Engineer: A leucine on one strand of our target, bacterial SsrA-binding protein, lies among aromatic side chains of the starting design, a 70-residue helical minibinder.

The target sequence is: MPNIKVITKNRTANEYEIEEKFIAGISLLGSEVKSIRKGNVSIDEAVITFIKGRPFILNMYVAPYQNSHFGHEPTRTRALLLTKEEIEKLYGKATRKEMKIIPLSVIIKDNKLVKIEIGLGKKKKLWDKRKDIIEREMRRKERELRRF

The starting binder is: DEDDEFVAFQEFVNQMYVAVRTGASLEARRRVVENYARQQGISVEEAIARAREYAADYPDSFGEFFEGLQ

Folding the sequences together gives this model.
């Protein structure tokens, strides 16, 4: 079974109802890999875009690695690696279905490779948030009744 | 440290990607593979095999890298 370790999550991702998920490779410098493995990375402000049909992640922050002097620009644009079918689906749904492509997490797969989990989804409506709250309250009450 | 092997491989992947994006010559692409192989103490043949295994998931990104290699 693949071993997936989550390094960091996008704090804004819970604003979206995610319909599909993808695991992307990412083109990284060695100093960036070292910083990511230490957890010194953030995708809270990151965005995914297409340039000439190829996917990139922008504003992904990777802290400088100690003792390498300025080894990389912290928020440099980085290429994402996806299959042709995945690229076509993401681009098509983002442009035609008003869906958003959201970076969800930075992971290490099989204790070896840094990957980006990305989601395809839509912004949650206020009504959906209310329903979640009501369901939580009902479960809490049900648990209290079972104690008797 | 004990993670140097994994760091080196991801750097190798980055160099392969850059080589494709810049239209690097066969000689330049061969050097990318040779440098990785030397760094890891493995044969060039083994380095190419590792590269192909990774790149199989991303043919649009790396397909041209292997033309003329091996």
């Amino acid at each position: 079974m693949p071993n997936i370790k989550v390094i960091t999550k996008n704090r804004t991702a819970n604003e979206y109802e995610i319909e599909e998920k993808f695991i992307a490779g990412i083109s990284l410098l060695g100093s960036e890999v070292k910083s990511i493995r230490k957890g010194n990375v953030s995708i809270d402000e990151a965005v995914i875009t297409f340039i000439k049909g190829r996917p990139f992640i922008l504003n992904m922050y990777v802290a400088p690695y100690q003792n390498s002097h300025f080894g990389h620009e912290p928020t440099r644009t980085r290429a994402l690696l996806l299959t042709k079918e995945e690229i076509e689906k993401l681009y098509g749904k983002a442009t035609r279905k008003e869906m958003k492509i959201i970076p969800l997490s930075v992971i290490i797969k099989d204790n070896k490779l840094v990957k980006i989990e990305i989601g395809l989804g839509k912004k949650k409506k206020l009504w959906d948030k209310r329903k979640d709250i009501i369901e939580r309250e009902m479960r809490r009450k049900e648990r209290e009744l079972r104690r008797f | 440290d004990e993670d140097d092997e994994f760091v080196a491989f991801q750097e190798f992947v980055n160099q392969m990607y850059v080589a494709v994006r810049t239209g690097a010559s066969l000689e330049a692409r061969r050097r990318v593979v040779e440098n990785y192989a030397r760094q890891q103490g493995i044969s060039v043949e083994e380095a190419i095999a590792r590269a192909r295994e990774y790149a199989a998931d991303y043919p649009d990104s790396f397909g041209e890298f292997f033309e003329g290699l091996q």

Analyst: That leucine is target L81. Every structure and outcome here is computed, so better and worse reflect predictions and not measured affinities. Residues belong to the binder unless I assign them to the target.

Engineer: With the starting design as the running best, what does the loop mutation Y58E do to the strength of the complex?

Analyst: It greatly weakens the predicted complex. Y58 rests against target L81 and L82 and hydrogen-bonds to target K115. The glutamate version cannot be placed reliably, so its contacts are unknown, but a charge probably suits those leucines poorly.

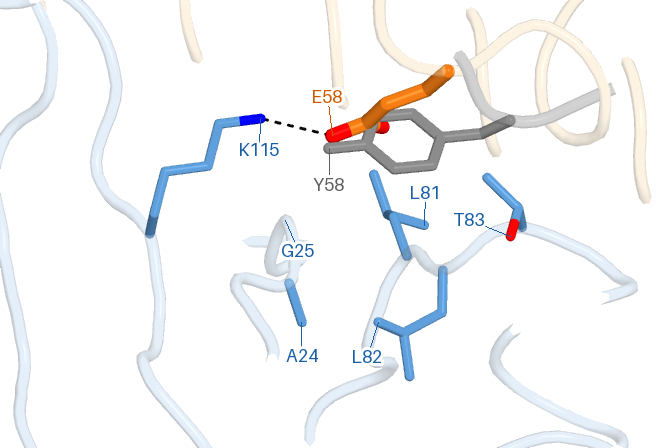
Y58E near target L81, L82 and K115, with the old side chain gray, the new one orange and target residues blue. Here and below, any dashes link polar atoms that lie close in one sampled model; the description keeps to bonds found in a majority of the models.

Engineer: Imagine a binder differing from the running best only by N14E, in helix 1. How would its affinity compare?

Analyst: Predicted affinity is lower. Glutamate keeps asparagine's hydrogen bond to target S27 and contact with target L28, while reaching target L29 and forming a salt bridge with target R76. Those gains don't explain the decline.

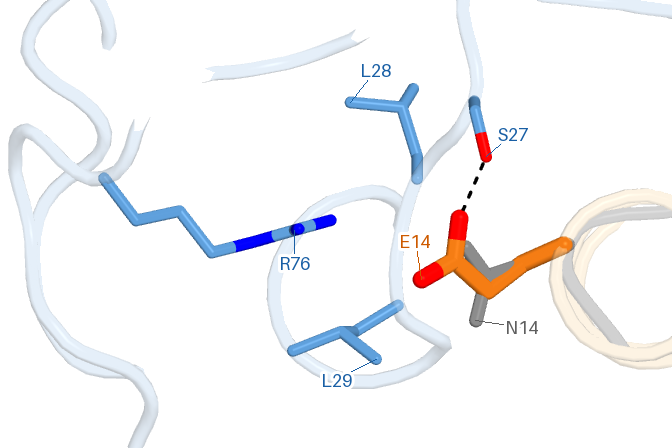
N14E beside target S27, L28, L29 and R76.

Engineer: Does binding survive D3E, early in helix 1, intact?

Analyst: Yes, it is predicted to stay about level. Either acid forms a salt bridge with target R37, so the added length seems immaterial. D3 stays.

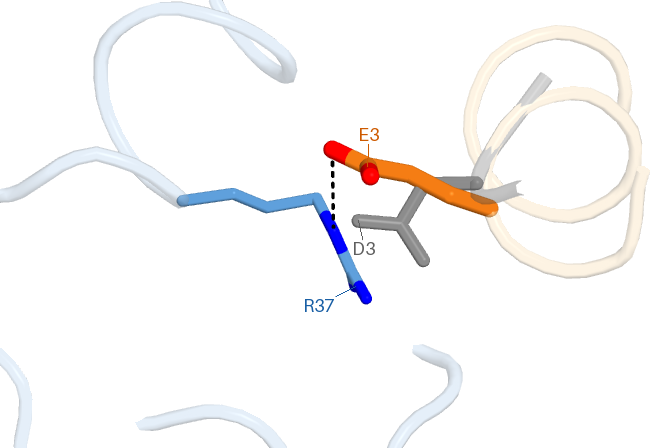
D3E with target R37.

Engineer: What does V13I, in helix 1, do to the complex?

Analyst: It strengthens it in the prediction, and I13 joins the running best. Both side chains only graze target L81, leaving the gain unexplained by contacts. Isoleucine may favor the helix or fill space within the binder.

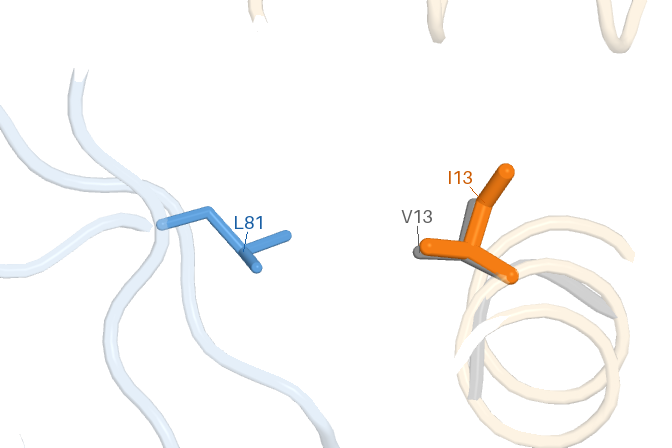
V13I near target L81.

Engineer: Suppose only F62V, in helix 4, is added. How does affinity compare?

Analyst: It is predicted to be far lower. F62 lies against target L81, whereas valine makes no lasting target contact, probably because it is too short. New hydrogen bonds from Y58 and D60 to the target backbone don't compensate.

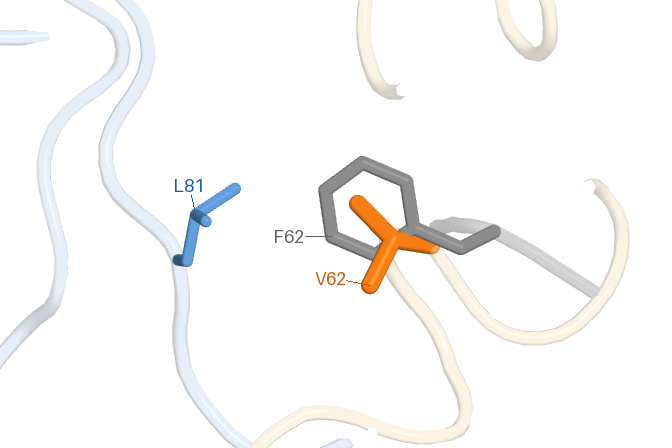
F62V beside target L81.

Engineer: Does binding survive D3Y/V7I/S61H, spanning helices 1 and 4?

Analyst: No, modelled binding weakens sharply. Y3 gives up the salt bridge to target R37, while I7 keeps valine's contacts with target G30, V33 and K34. H61 sits more firmly on target L81 than serine does and hydrogen-bonds to the backbone of target L82. The lost bridge may matter, but this round cannot assign blame.

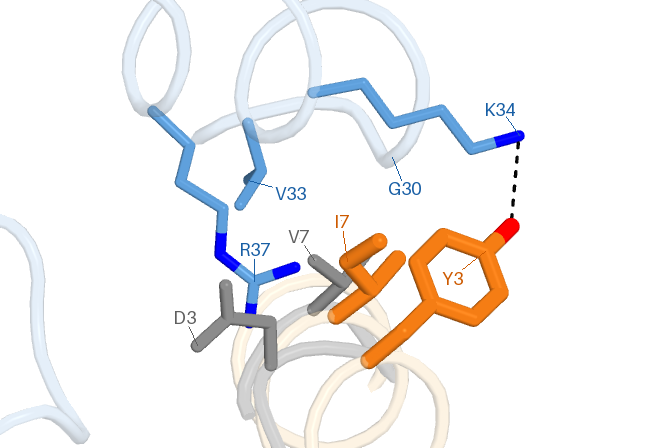
V7I and D3Y with target G30, V33, K34 and R37.

Engineer: What does Q10E, in helix 1, do to binding strength?

Analyst: Nothing notable is predicted, so Q10 stays. Both residues nestle against target V33, L113 and V114 and hydrogen-bond to the last one's backbone. Glutamate adds a salt bridge to target R37 without evident benefit, suggesting that shape and the backbone bond matter more than charge.

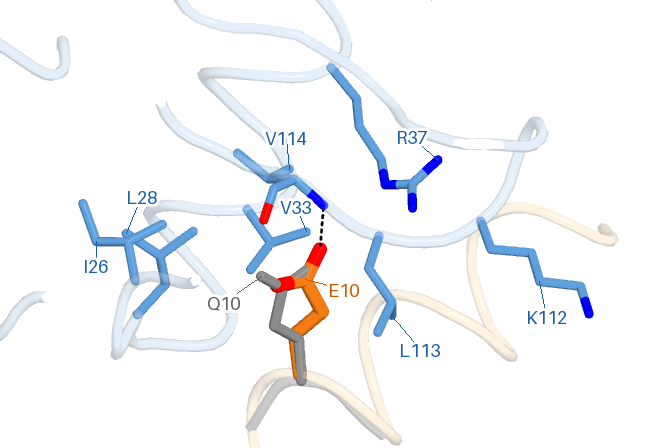
Q10E among target V33, R37, L113 and V114.

Engineer: Picture the running best with just Y58V in its loop. How would affinity compare?

Analyst: Computed affinity is far lower, although valine still touches target L81 and L82. Taken with Y58E, this suggests the site needs tyrosine's broad ring, and a small hydrophobic group is insufficient.

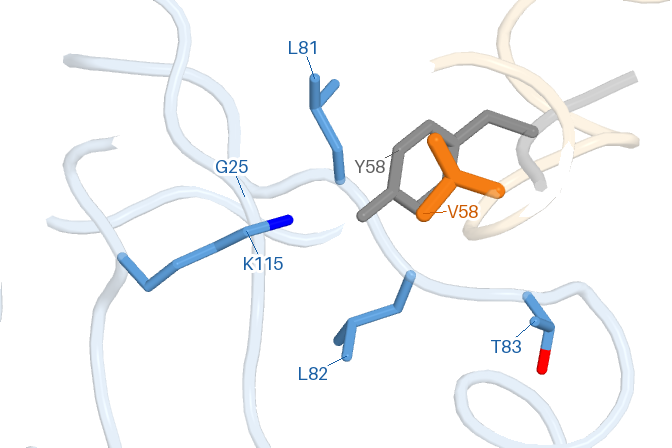
Y58V near target G25, L81, L82 and K115.

Engineer: Does binding come through F9Y, in helix 1, intact?

Analyst: Yes, with little predicted change. Either ring leans on target L113, and the hydroxyl seems tolerated. Extra hydrogen bonds from Y58 and D60 to the target backbone bring no clear advantage, so F9 remains.

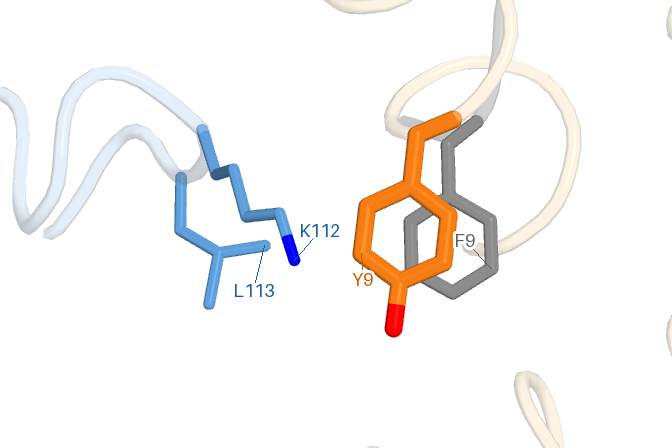
F9Y beside target K112 and L113.

Engineer: What does N14H do to the strength of the complex?

Analyst: It strengthens the modelled complex and is carried forward. Histidine preserves the hydrogen bond to target S27 and contact with target L28, and extends to target L29. Glutamate reaches that leucine too, so reach alone isn't the explanation. A largely neutral ring may fit this target loop better than an acid.

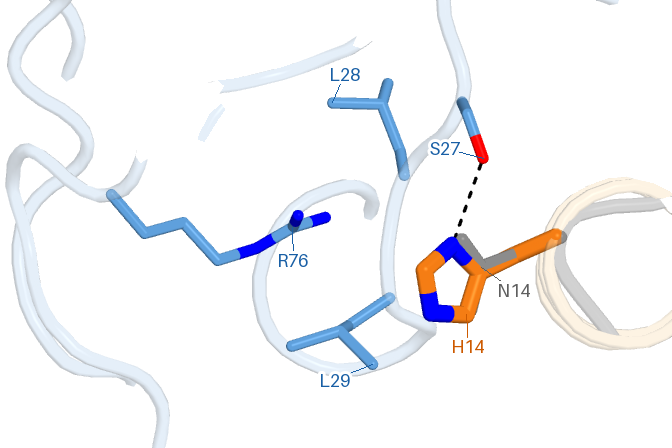
N14H with target S27, L28, L29 and R76.

Engineer: Imagine adding F6E/Y54W/D60E, in helices 1, 3 and 4 respectively. Where does affinity land?

Analyst: Below the running best, by prediction. F6 touches target N111 and K112, while E6 retains only the lysine. W54 still covers target L81 and L113, and E60 still meets target K84. Losing the ring at position 6 could be costly, but none of these mutations is isolated.

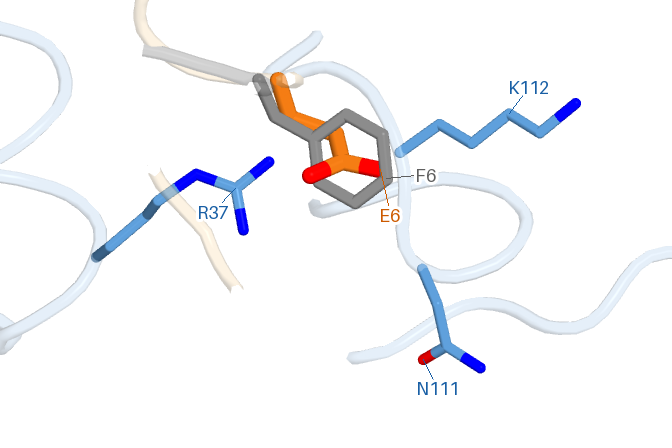
F6E near target R37, N111 and K112.

Engineer: Does binding survive F6W intact?

Analyst: Yes, and it is predicted to improve, so W6 enters the running best. Tryptophan stays on target K112 but leaves target N111. Elsewhere, Q10 gains contact with target L28 and Y58 loses its hydrogen bond to target K115. The larger ring may cover the lysine's hydrocarbon stem better, though the contacts don't settle that.

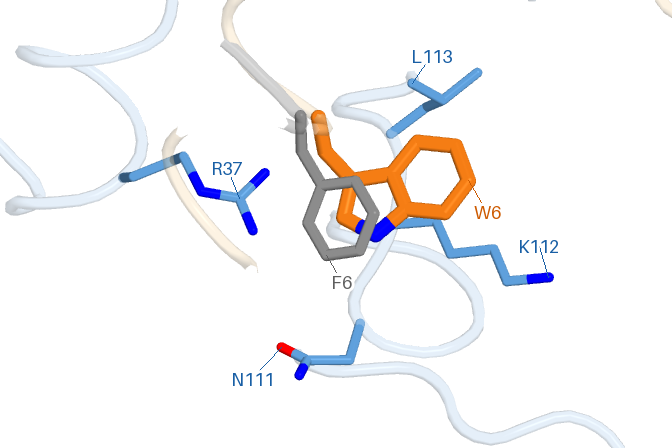
F6W beside target R37, N111, K112 and L113.

Engineer: What does Y54S, in helix 3, do to the complex?

Analyst: It weakens predicted binding. Tyrosine spans target L81 and L113, while serine has no consistent partner on the target. That probably leaves the hydrophobic surface less well covered.

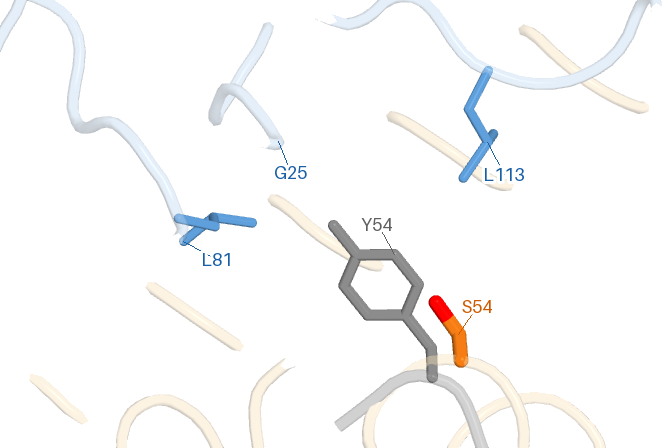
Y54S with target G25, L81 and L113.

Engineer: Take a version differing only by D3E/S61Q/F62L. How would its affinity compare?

Analyst: Expected affinity is higher, and all three mutations are kept. Where serine only brushes target L81, Q61 settles against it and hydrogen-bonds to the backbone of target L80 and L82. L62 touches target L81 more lightly than phenylalanine does, and E3 stays against target R37 without the salt bridge. Since D3E alone is neutral in an earlier round, the helix 4 pair plausibly supplies the gain, but their effects can't be separated.

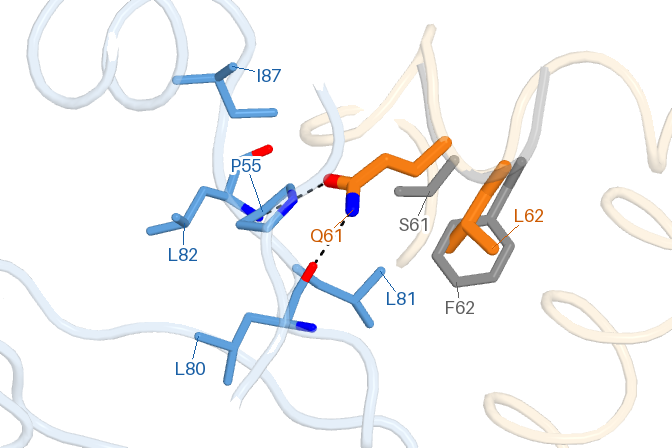
S61Q and F62L near target L80, L81 and L82.

Engineer: Does binding hold up under F9V?

Analyst: Yes, it is computed to be about the same, and F9 stays. Valine still meets target L113, which I13 now also touches, although Y54 loses its contacts with target L81 and L113. A ring seems optional at position 9.

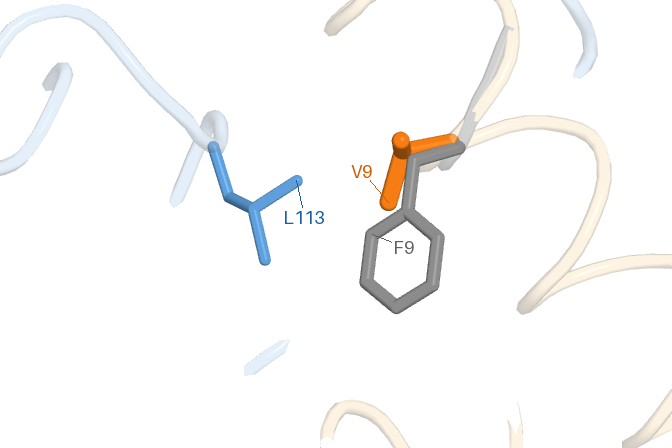
F9V beside target L113.

Engineer: What does D1S, at the binder's N-terminus, do to binding strength?

Analyst: Nothing notable in the prediction, and it isn't kept. Neither residue stays in contact with the target, which probably explains the indifference.

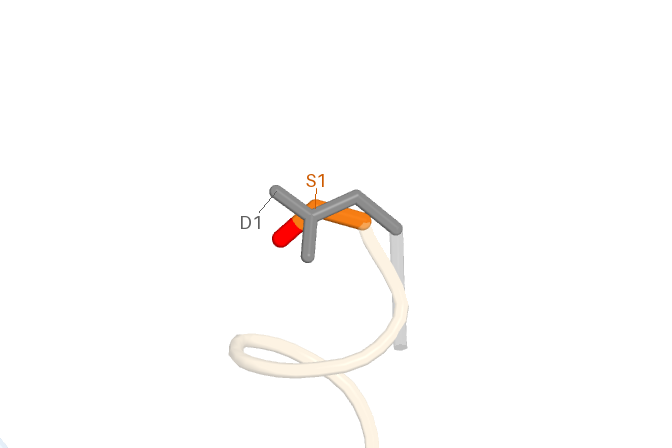
D1S, with no target residue close enough to draw.

Engineer: Imagine Q10P as the only difference from the running best. How does affinity compare?

Analyst: Predicted affinity is much lower. Proline keeps contact with target V33 but loses target L113 and V114, including the backbone hydrogen bond that glutamine and glutamate both make. It may also distort helix 1, since E3, W6 and V7 each lose contacts too.

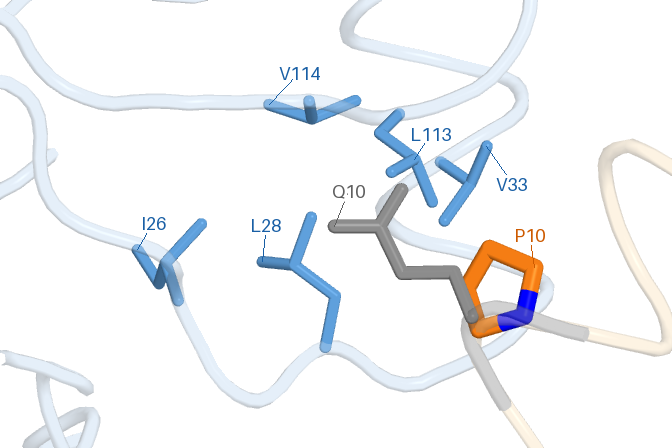
Q10P among target V33, L113 and V114.

Engineer: Does binding survive F9K intact?

Analyst: No, it is predicted to weaken. Lysine still reaches target L113, while Y54 loses target L81 and L113. F9V causes that same loss without penalty, so the likelier problem is placing a charge against a leucine.

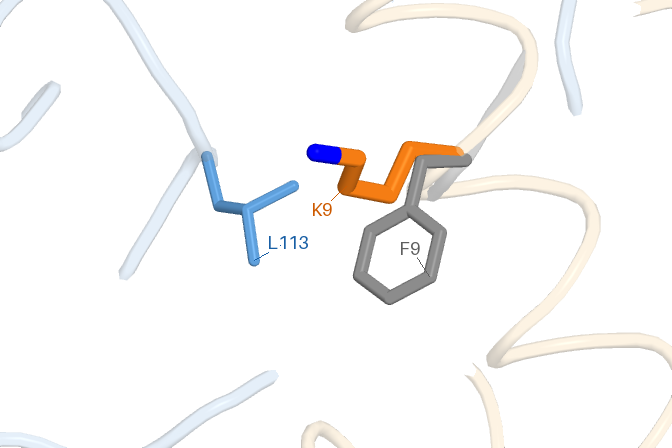
F9K next to target L113.

Engineer: Which design is best overall?

Analyst: The one carrying D3E/F6W/V13I/N14H/S61Q/F62L, which is predicted to be far better than the start and has a confidently modelled interface.

Its sequence is: DEEDEWVAFQEFIHQMYVAVRTGASLEARRRVVENYARQQGISVEEAIARAREYAADYPDQLGEFFEGLQ

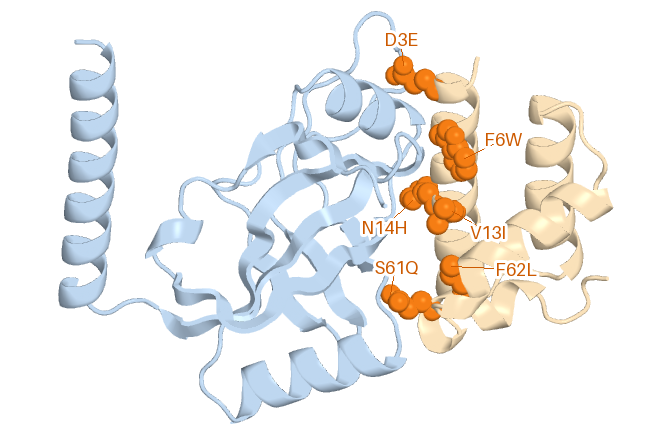
The final complex, with the target pale blue, the binder pale orange and side chains that differ from the start as orange spheres.

Engineer: So what does this target want from a binder?

Analyst: The predictions favor hydrophobic cover over target L81 and L113, with aromatic side chains at binder positions 54 and 58. Y17 also rests on target L81, though it is untested. Position 9 accepts phenylalanine, tyrosine or valine, position 13 prefers isoleucine to valine, and position 6 prefers tryptophan to phenylalanine beside target K112.

Around that patch, they favor hydrogen bonds: glutamine or glutamate at 10 to the backbone of target V114, and histidine at 14 to target S27. Q61 reaches the backbone of target L80 and L82, but is supported only in combination with E3 and L62. Either acid serves at position 3, near target R37.

They disfavor glutamate or valine at 58, serine at 54, valine at 62, lysine at 9, glutamate at 14 and proline at 10. An added salt bridge is no assurance of better predicted binding, so preserve the leucine packing and the backbone hydrogen bond at position 10 first.